Changing a nanobody against a Brevibacterium DUF2218 domain-containing protein

The target is a DUF2218 domain-containing protein from Brevibacterium.

Target sequence: MTEDNAAVAQTPETPTSPVNHHIPHTVESRALVPTERPGRYGKQLAAHMGRKVPATWDEVTQTGVITFFDEAARARLAATDDGLDMTMTAIDAAALDRFEWVLGIHLIRFGAREDMECHWIRSDGAPGTSQTPHDLEERAKEKAAQKEAAQQQES

Starting nanobody, numbered sequentially along the chain: QVQLVESGGGLVQTGGSLRLSCAASGRTFSTLTMGWFRQAPGKEREFVSSISPDGGSTFYANSVKGRFTISRDNAKNTVYLQMNSLKAEDTAVYYCAASLHRYSWLADPDDVDYWGQGTQVTVSS

Modelled complex:
Amino acid sequence: MTEDNAAVAQTPETPTSPVNHHIPHTVESRALVPTERPGRYGKQLAAHMGRKVPATWDEVTQTGVITFFDEAARARLAATDDGLDMTMTAIDAAALDRFEWVLGIHLIRFGAREDMECHWIRSDGAPGTSQTPHDLEERAKEKAAQKEAAQQQES
Amino acid sequence: QVQLVESGGGLVQTGGSLRLSCAASGRTFSTLTMGWFRQAPGKEREFVSSISPDGGSTFYANSVKGRFTISRDNAKNTVYLQMNSLKAEDTAVYYCAASLHRYSWLADPDDVDYWGQGTQVTVSS
Repeated sequence: MTEDNAAVAQTPETPTSPVNHHIPHTVESRALVPTERPGRYGKQLAAHMGRKVPATWDEVTQTGVITFFDEAARARLAATDDGLDMTMTAIDAAALDRFEWVLGIHLIRFGAREDMECHWIRSDGAPGTSQTPHDLEERAKEKAAQKEAAQQQES
Repeated sequence: QVQLVESGGGLVQTGGSLRLSCAASGRTFSTLTMGWFRQAPGKEREFVSSISPDGGSTFYANSVKGRFTISRDNAKNTVYLQMNSLKAEDTAVYYCAASLHRYSWLADPDDVDYWGQGTQVTVSS
């Protein structure tokens, strides 16, 4: 019977998976990250995020879309003459804070040789979050300390 | 230093419920992003859910949204995963996870700073 075979083939589209709520995105922020390689970093960022959440990169338009979880946030990426332009919309300010950080920290890690910084500006002009080389150093120190403590506990 | 110990796993029939707990030792629990991952036999460890340090933001993998609820009690240094409407596909070892970064989303295992040892959940027909 085709329904049984269709059920095996219909893995991602079945509406019986997690309950979907349409929660409108009510907050927005933007970051323009100067770089000579906006397309390269945009593609890399979309590919990395795509291992965990839906993400696409269009080679023709040099744009991408990343959808975080059940649409808690959505990022649009565009390679421009001025750098990588990123717009984030989210269901609330807490989601915006989180996904600005997630996207920005990964981007500046990819662009660490350029000493990239990512600074988000909210749509009302207020500053959002920022990600800097200092944040990368602090994370590396934390991971090194955690790894050393785990090895000592095993000894 | 943070140590994480899971409990509450076991055998349950399809449609049933279980509540997992993860007790954390350490004075920094209230600053950690906490979460749950799971690993079924022969599969990679996958994200299940995460919760921000103050409990105000929660995120769920699509496969569990609407059925699982993550919560935390910072006074008891404990994070919980309430699992309802369990399916055979939920059979896995469930791992408690923590990240030092307040904005970590924990969807990537590489963002995890501390892992628990895991607790087995088996859902039978």

All structures and all shifts in binding described here are computed predictions, and none has been checked by measurement.

The first candidate carries R102K/D110E, both in the nanobody's CDR3. In the starting design, R102 makes a backbone hydrogen bond with target R98, and D110 makes one with target K143. The pair is expected to help, and the candidate becomes the incumbent, the design that further changes are made on and compared with. K102 and E110 keep the same bonds and the same charges, so the contacts do not explain the gain, and neither change can be credited alone.

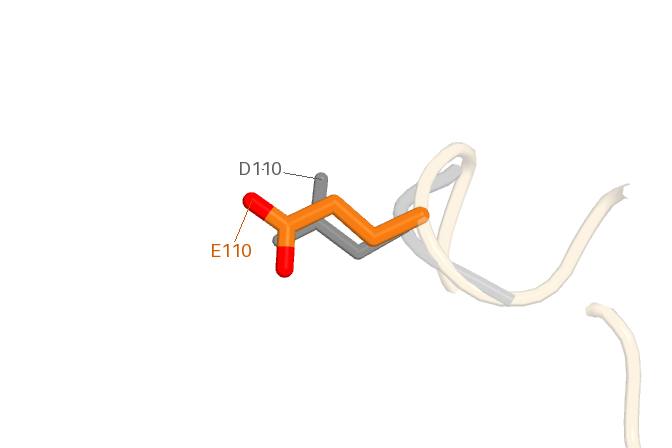
D110E, with no target residue close enough to be drawn; in the close-ups the old side chain is gray, the new one orange and the target's residues blue. Here and below, any dashes link polar atoms that lie close in one sampled model; some don't hold up in repeat predictions, and the text doesn't count them.

F59Y adds a hydroxyl to a CDR2 ring that rests against target F69, A72, R98 and F99. The result is a predicted gain, and the candidate takes over as incumbent. Y59 stays against F69, R98 and F99 but leaves A72, while nanobody A107 comes into contact with target K52. The hydroxyl forms no evident hydrogen bond, so any benefit may come from a small adjustment in how the ring sits.

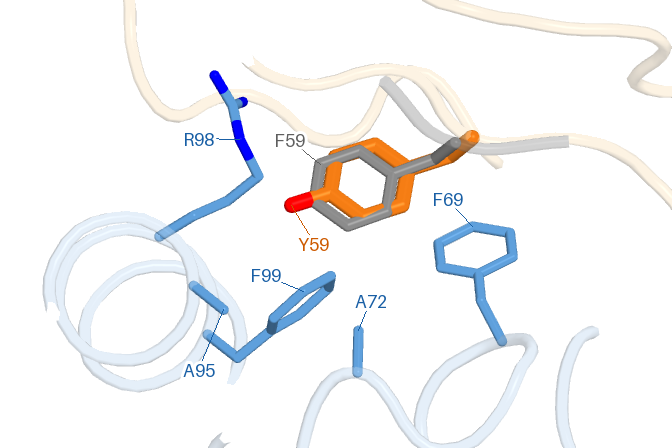
F59Y with target F69, A72, A95, R98 and F99.

Next comes S52E/E110Q. In CDR2, S52 only grazes target R98, while E110 holds its backbone bond with target K143. A large loss is predicted, and both changes are dropped. E52 does form a salt bridge with R98, and Q110 keeps the backbone bond, but nanobody L100 loses touch with target E142. The glutamate may crowd a tight spot, or the charge at 110 may be missed. Either way, a new salt bridge does not guarantee a better design.

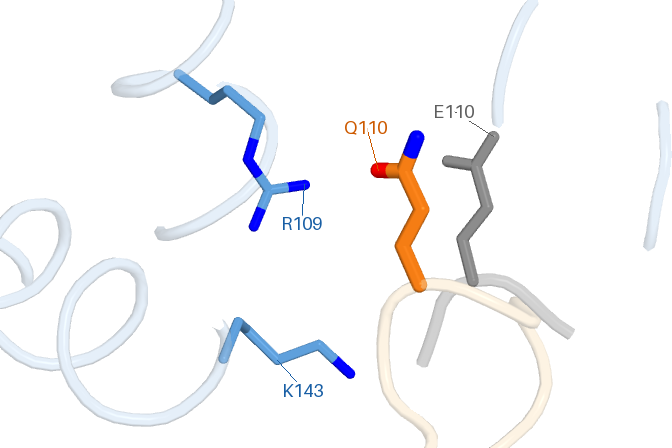
E110Q with target R109 and K143.

Y103F removes the hydroxyl from a CDR3 residue that lies against target D97, R98 and W101 and makes a backbone hydrogen bond with R98. Predicted binding is essentially unchanged, so the incumbent stays. F103 reproduces all of these contacts, which suggests that the ring and backbone do the work here.

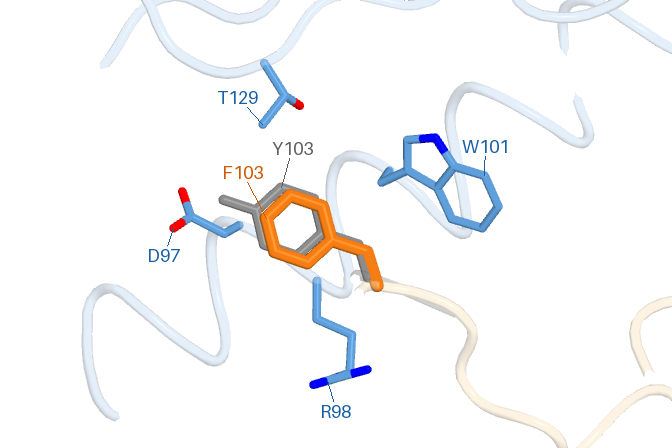
Y103F with target D97, R98, W101 and T129.

In CDR2, S57Q lengthens a serine that scarcely reaches target A94. This change is expected to help and is carried forward. Q57 lies against target A94 and R98, hydrogen bonding to the backbone of the former and also to the latter, and nanobody W105 picks up contact with target H106. Glutamine probably suits the site because it spans a gap that serine cannot, ending in an amide that can both donate and accept hydrogen bonds.

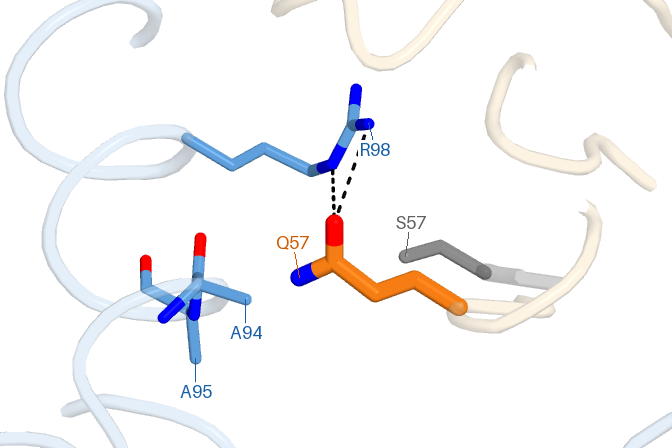
S57Q with target A94, A95 and R98.

Y103F is now tried with Q57 in place, the tyrosine still touching target D97, R98 and W101. Again the prediction is neutral, and the change is not kept. The phenylalanine preserves the local contacts, while nanobody W105 trades target H106 for F99. The hydroxyl seems dispensable in this background too.

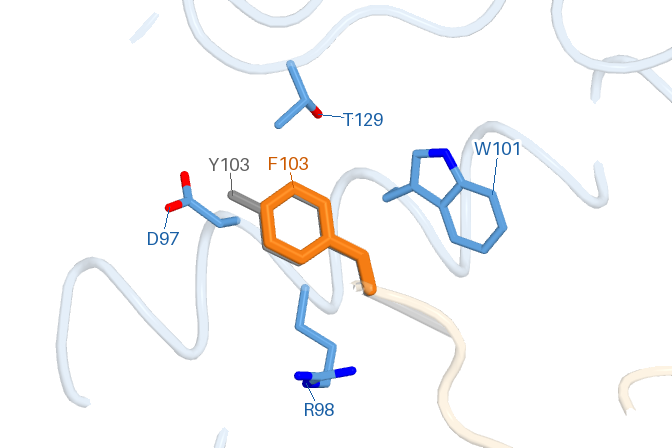
Y103F with target D97, R98, W101 and T129.

D54S/G56R alters two CDR2 residues that have no lasting contact with the target. The pair is expected to hurt and is set aside. Neither S54 nor R56 settles against the target, so contacts offer no explanation. Aspartate and glycine often support tight turns, and replacing them may disturb the loop that presents Q57.

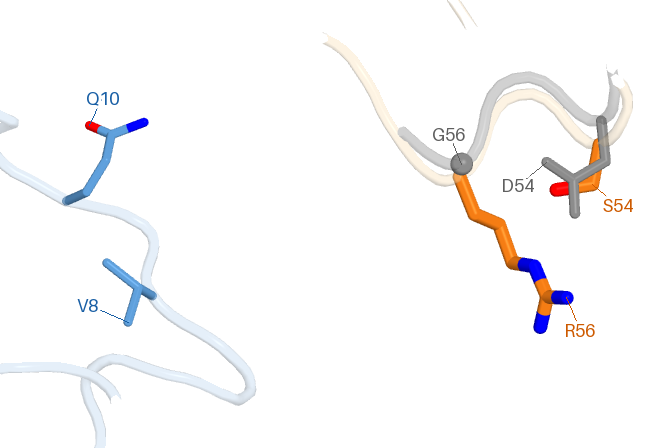
D54S/G56R with target V8 and Q10.

E110T puts a short, neutral, branched side chain at the CDR3 position whose backbone bonds with target K143. It brings a predicted loss, and the incumbent keeps its glutamate. The backbone bond survives, though nanobody W105 slips away from target H106. Both neutral replacements at 110 appear in losing candidates, so a negative charge may be useful near target R109 and K143 even without a salt bridge.

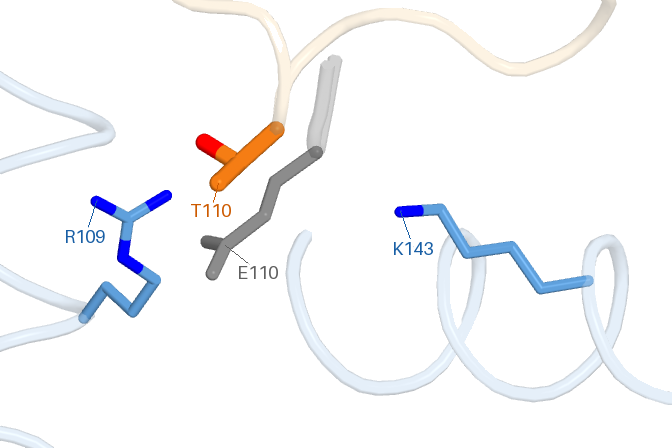
E110T with target R109 and K143.

The candidate L32N/Y59F changes a CDR1 leucine with no stable target contact and restores phenylalanine where Y59 meets target F69, R98 and F99. No appreciable gain or loss is predicted, and the incumbent stands. N32 also makes no stable contact, and F59 touches the same residues as the tyrosine. The earlier advantage of Y59 may therefore depend on its surroundings, or L32N may offset its removal.

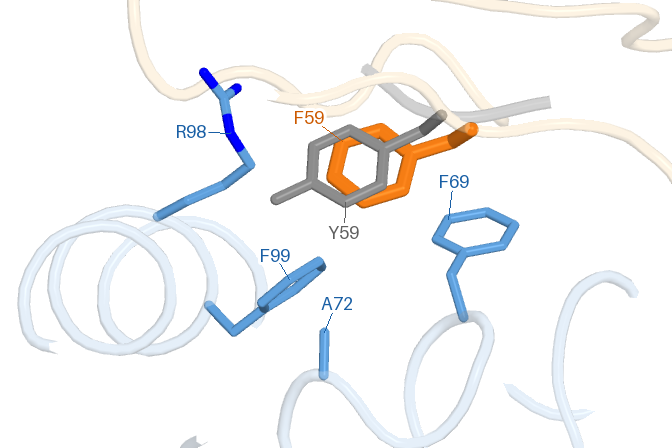
Y59F with target F69, A72, R98 and F99.

Y103H/W105F replaces two CDR3 aromatics. Y103 lies on target D97, R98 and W101, and W105 nestles among target M49, K52, V53, F68, F69, V102 and H106. This is expected to hurt severely, and the candidate is rejected. The nanobody can no longer be placed on the target with confidence, so there are no new contacts to read. A smaller ring may underfill the largely hydrophobic pocket around 105, and histidine may be too polar at 103, but the two effects cannot be separated.

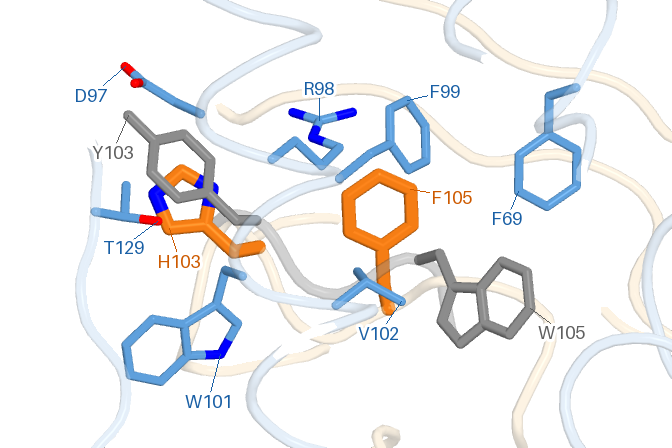
Y103H/W105F with target F69, D97, R98, F99, W101, V102 and T129.

G55R/A107Y enlarges a CDR2 glycine that has no regular target contact and a CDR3 alanine that touches target K52. The predicted loss is large, so neither change is retained. Y107 lies against target K52 and F69 and hydrogen bonds to the K52 backbone, while R55 just brushes target A94. However, the nanobody shifts on the target: Q57 loses its bond to A94 and its packing against A94 and R98, and nanobody D113 approaches the similarly charged target E142. The added bulk probably wins local contacts at the expense of the overall fit.

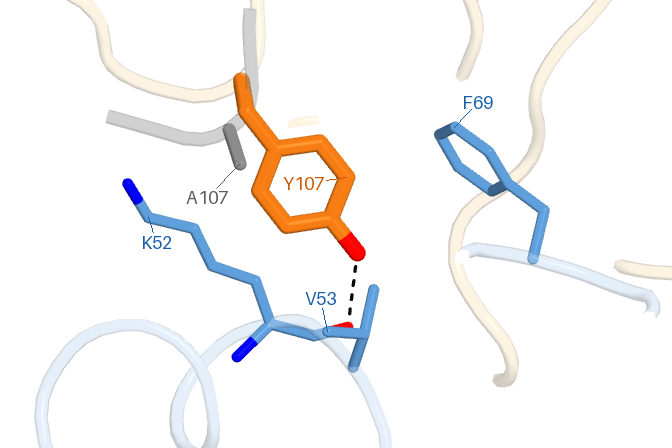
A107Y with target K52, V53 and F69.

H101K changes a single CDR3 residue, a histidine that sits against target W101 and R139. It is expected to hurt badly, and the histidine stays. No reliable binding arrangement emerges for this candidate. Lysine gives up a flat ring suited to a tryptophan neighbor and would bring a full positive charge close to an arginine, either of which could account for the loss.

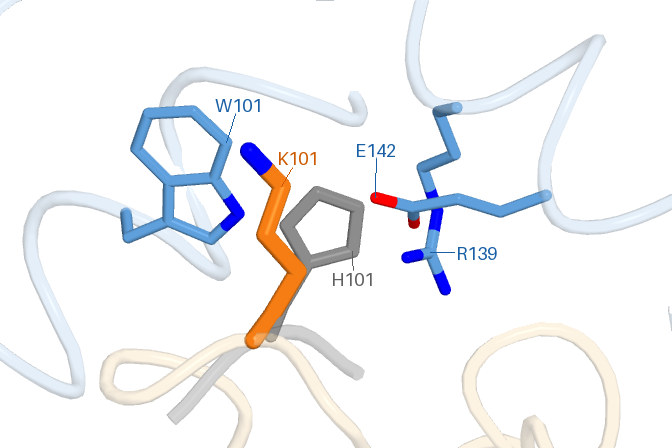
H101K with target W101, R139 and E142.

S99A/Y103F pairs two changes in CDR3. Nanobody S99 makes only glancing contact with target R139, and Y103 has its usual contacts with target D97, R98 and W101. Together they give a predicted gain and become the new incumbent. A99 has no persistent target contact, F103 now also reaches target T129, and nanobody D108 settles against target K52. Since Y103F alone was neutral, the gain appears to need S99A, by itself or in combination, perhaps through an effect on the loop's shape.

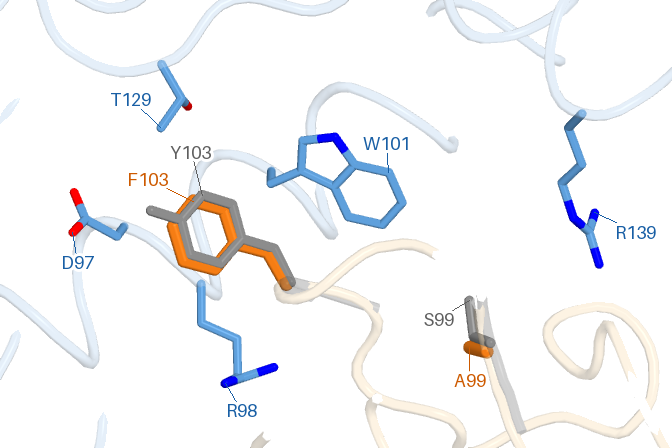
S99A/Y103F with target D97, R98, W101, T129 and R139.

In S52I/Y114A, the CDR2 serine at the fringe of target R98 grows, while a CDR3 tyrosine that hydrogen bonds to target E142 and leans on target Q146 shrinks. The outcome is a large predicted loss, and the incumbent is unchanged. I52 presses against R98, and A114 still touches Q146 but cannot bond to E142. Nanobody Q57 loses its hydrogen bonds to target A94 and R98. New contacts from nanobody Q1 and V2 to Q146, and a salt bridge from nanobody D108 to target K52, do not compensate. Both larger residues tried at nanobody position 52 accompany large losses, hinting at limited room, although neither was tested alone.

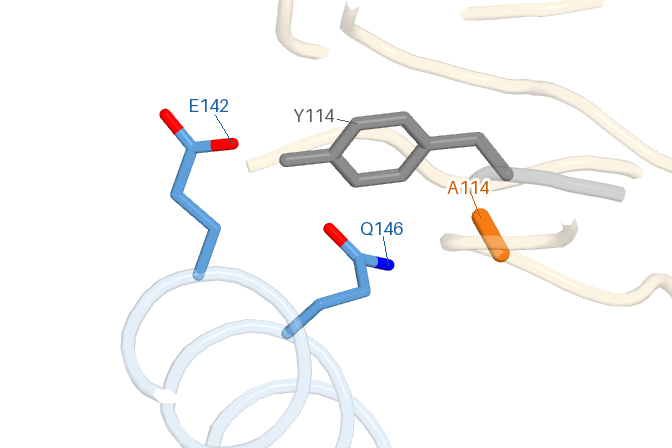
Y114A with target E142 and Q146.

D113W replaces a CDR3 aspartate that forms a salt bridge with target R139 and a backbone hydrogen bond with target Q146. This is expected to hurt greatly and is discarded. W113 keeps the backbone bond and lies against target K143 and Q146, while nanobody D111 takes over the salt bridge. Yet nanobody H101 loses its hydrogen bond to target W101, E110 its backbone bond to R139, and W105 its contact with target H106. A bulky ring in place of a small acid seems to unsettle much of the loop.

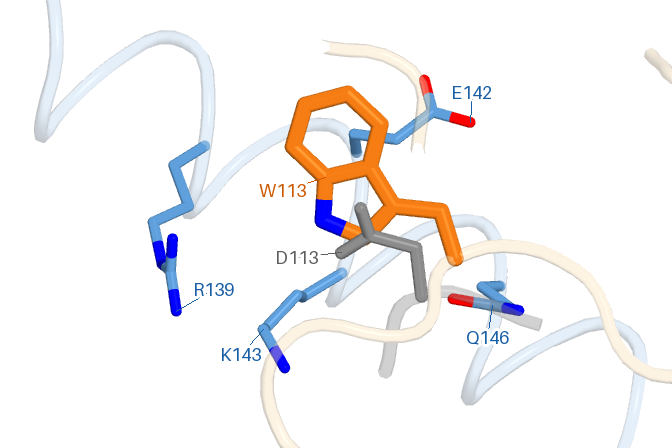
D113W with target R139, E142, K143 and Q146.

L100M swaps one hydrophobic side chain for another where CDR3 touches target E142. Binding is expected to stay about the same, and leucine is retained. M100 reaches target R139 as well as E142, but the extra contact brings no evident benefit, perhaps because methionine is more flexible.

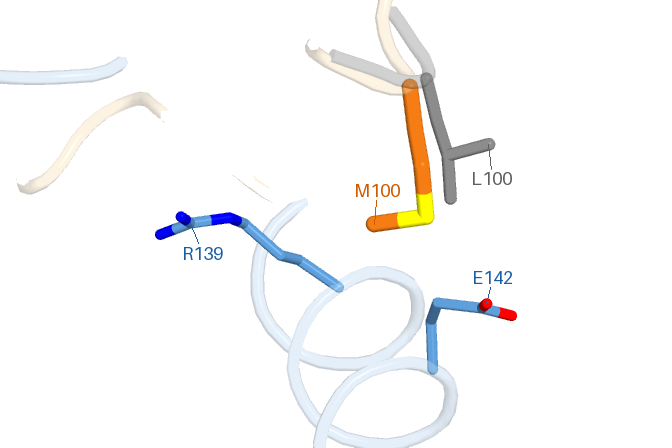
L100M with target R139 and E142.

The best design overall is the incumbent from S99A/Y103F, which carries S57Q/F59Y/S99A/R102K/Y103F/D110E. Its interface is modelled with confidence, and it shows a large predicted gain over the starting nanobody.

Final sequence: QVQLVESGGGLVQTGGSLRLSCAASGRTFSTLTMGWFRQAPGKEREFVSSISPDGGQTYYANSVKGRFTISRDNAKNTVYLQMNSLKAEDTAVYYCAAALHKFSWLADPEDVDYWGQGTQVTVSS

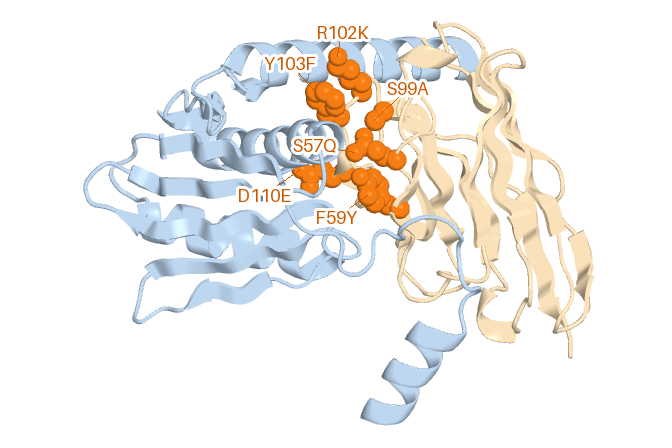
The final complex, with the target pale blue, the nanobody pale orange and the side chains that differ from the start as orange spheres.

Against this target, the predictions favor an aromatic core in the nanobody. W105 fills the pocket formed by target M49, K52, V53, F68, F69, V102 and H106, and H101 rests against target W101. Positions 59 and 103 accept phenylalanine or tyrosine, with Y59 and F103 in the best design, and framework F47 adds packing on target F69. Target R98 is a hub, meeting both of those rings, backbone hydrogen bonds from nanobody residues 102 to 104, and a glutamine at 57 long enough to bond with target A94 as well.

Around this core, the predictions favor acidic nanobody residues at 110 and 113, facing the target's basic R139 and K143, with Y114 bonding to target E142. Leucine or methionine serves at nanobody position 100, and alanine at 99 is favored alongside F103. They argue against lysine at 101, tryptophan at 113 and loss of the charge at 110. On the weaker evidence of paired changes, they also discourage enlarging nanobody residues 52, 55, 56 or 107 and shrinking the rings at 103, 105 or 114. New contacts appear worthwhile only when the existing fit survives them.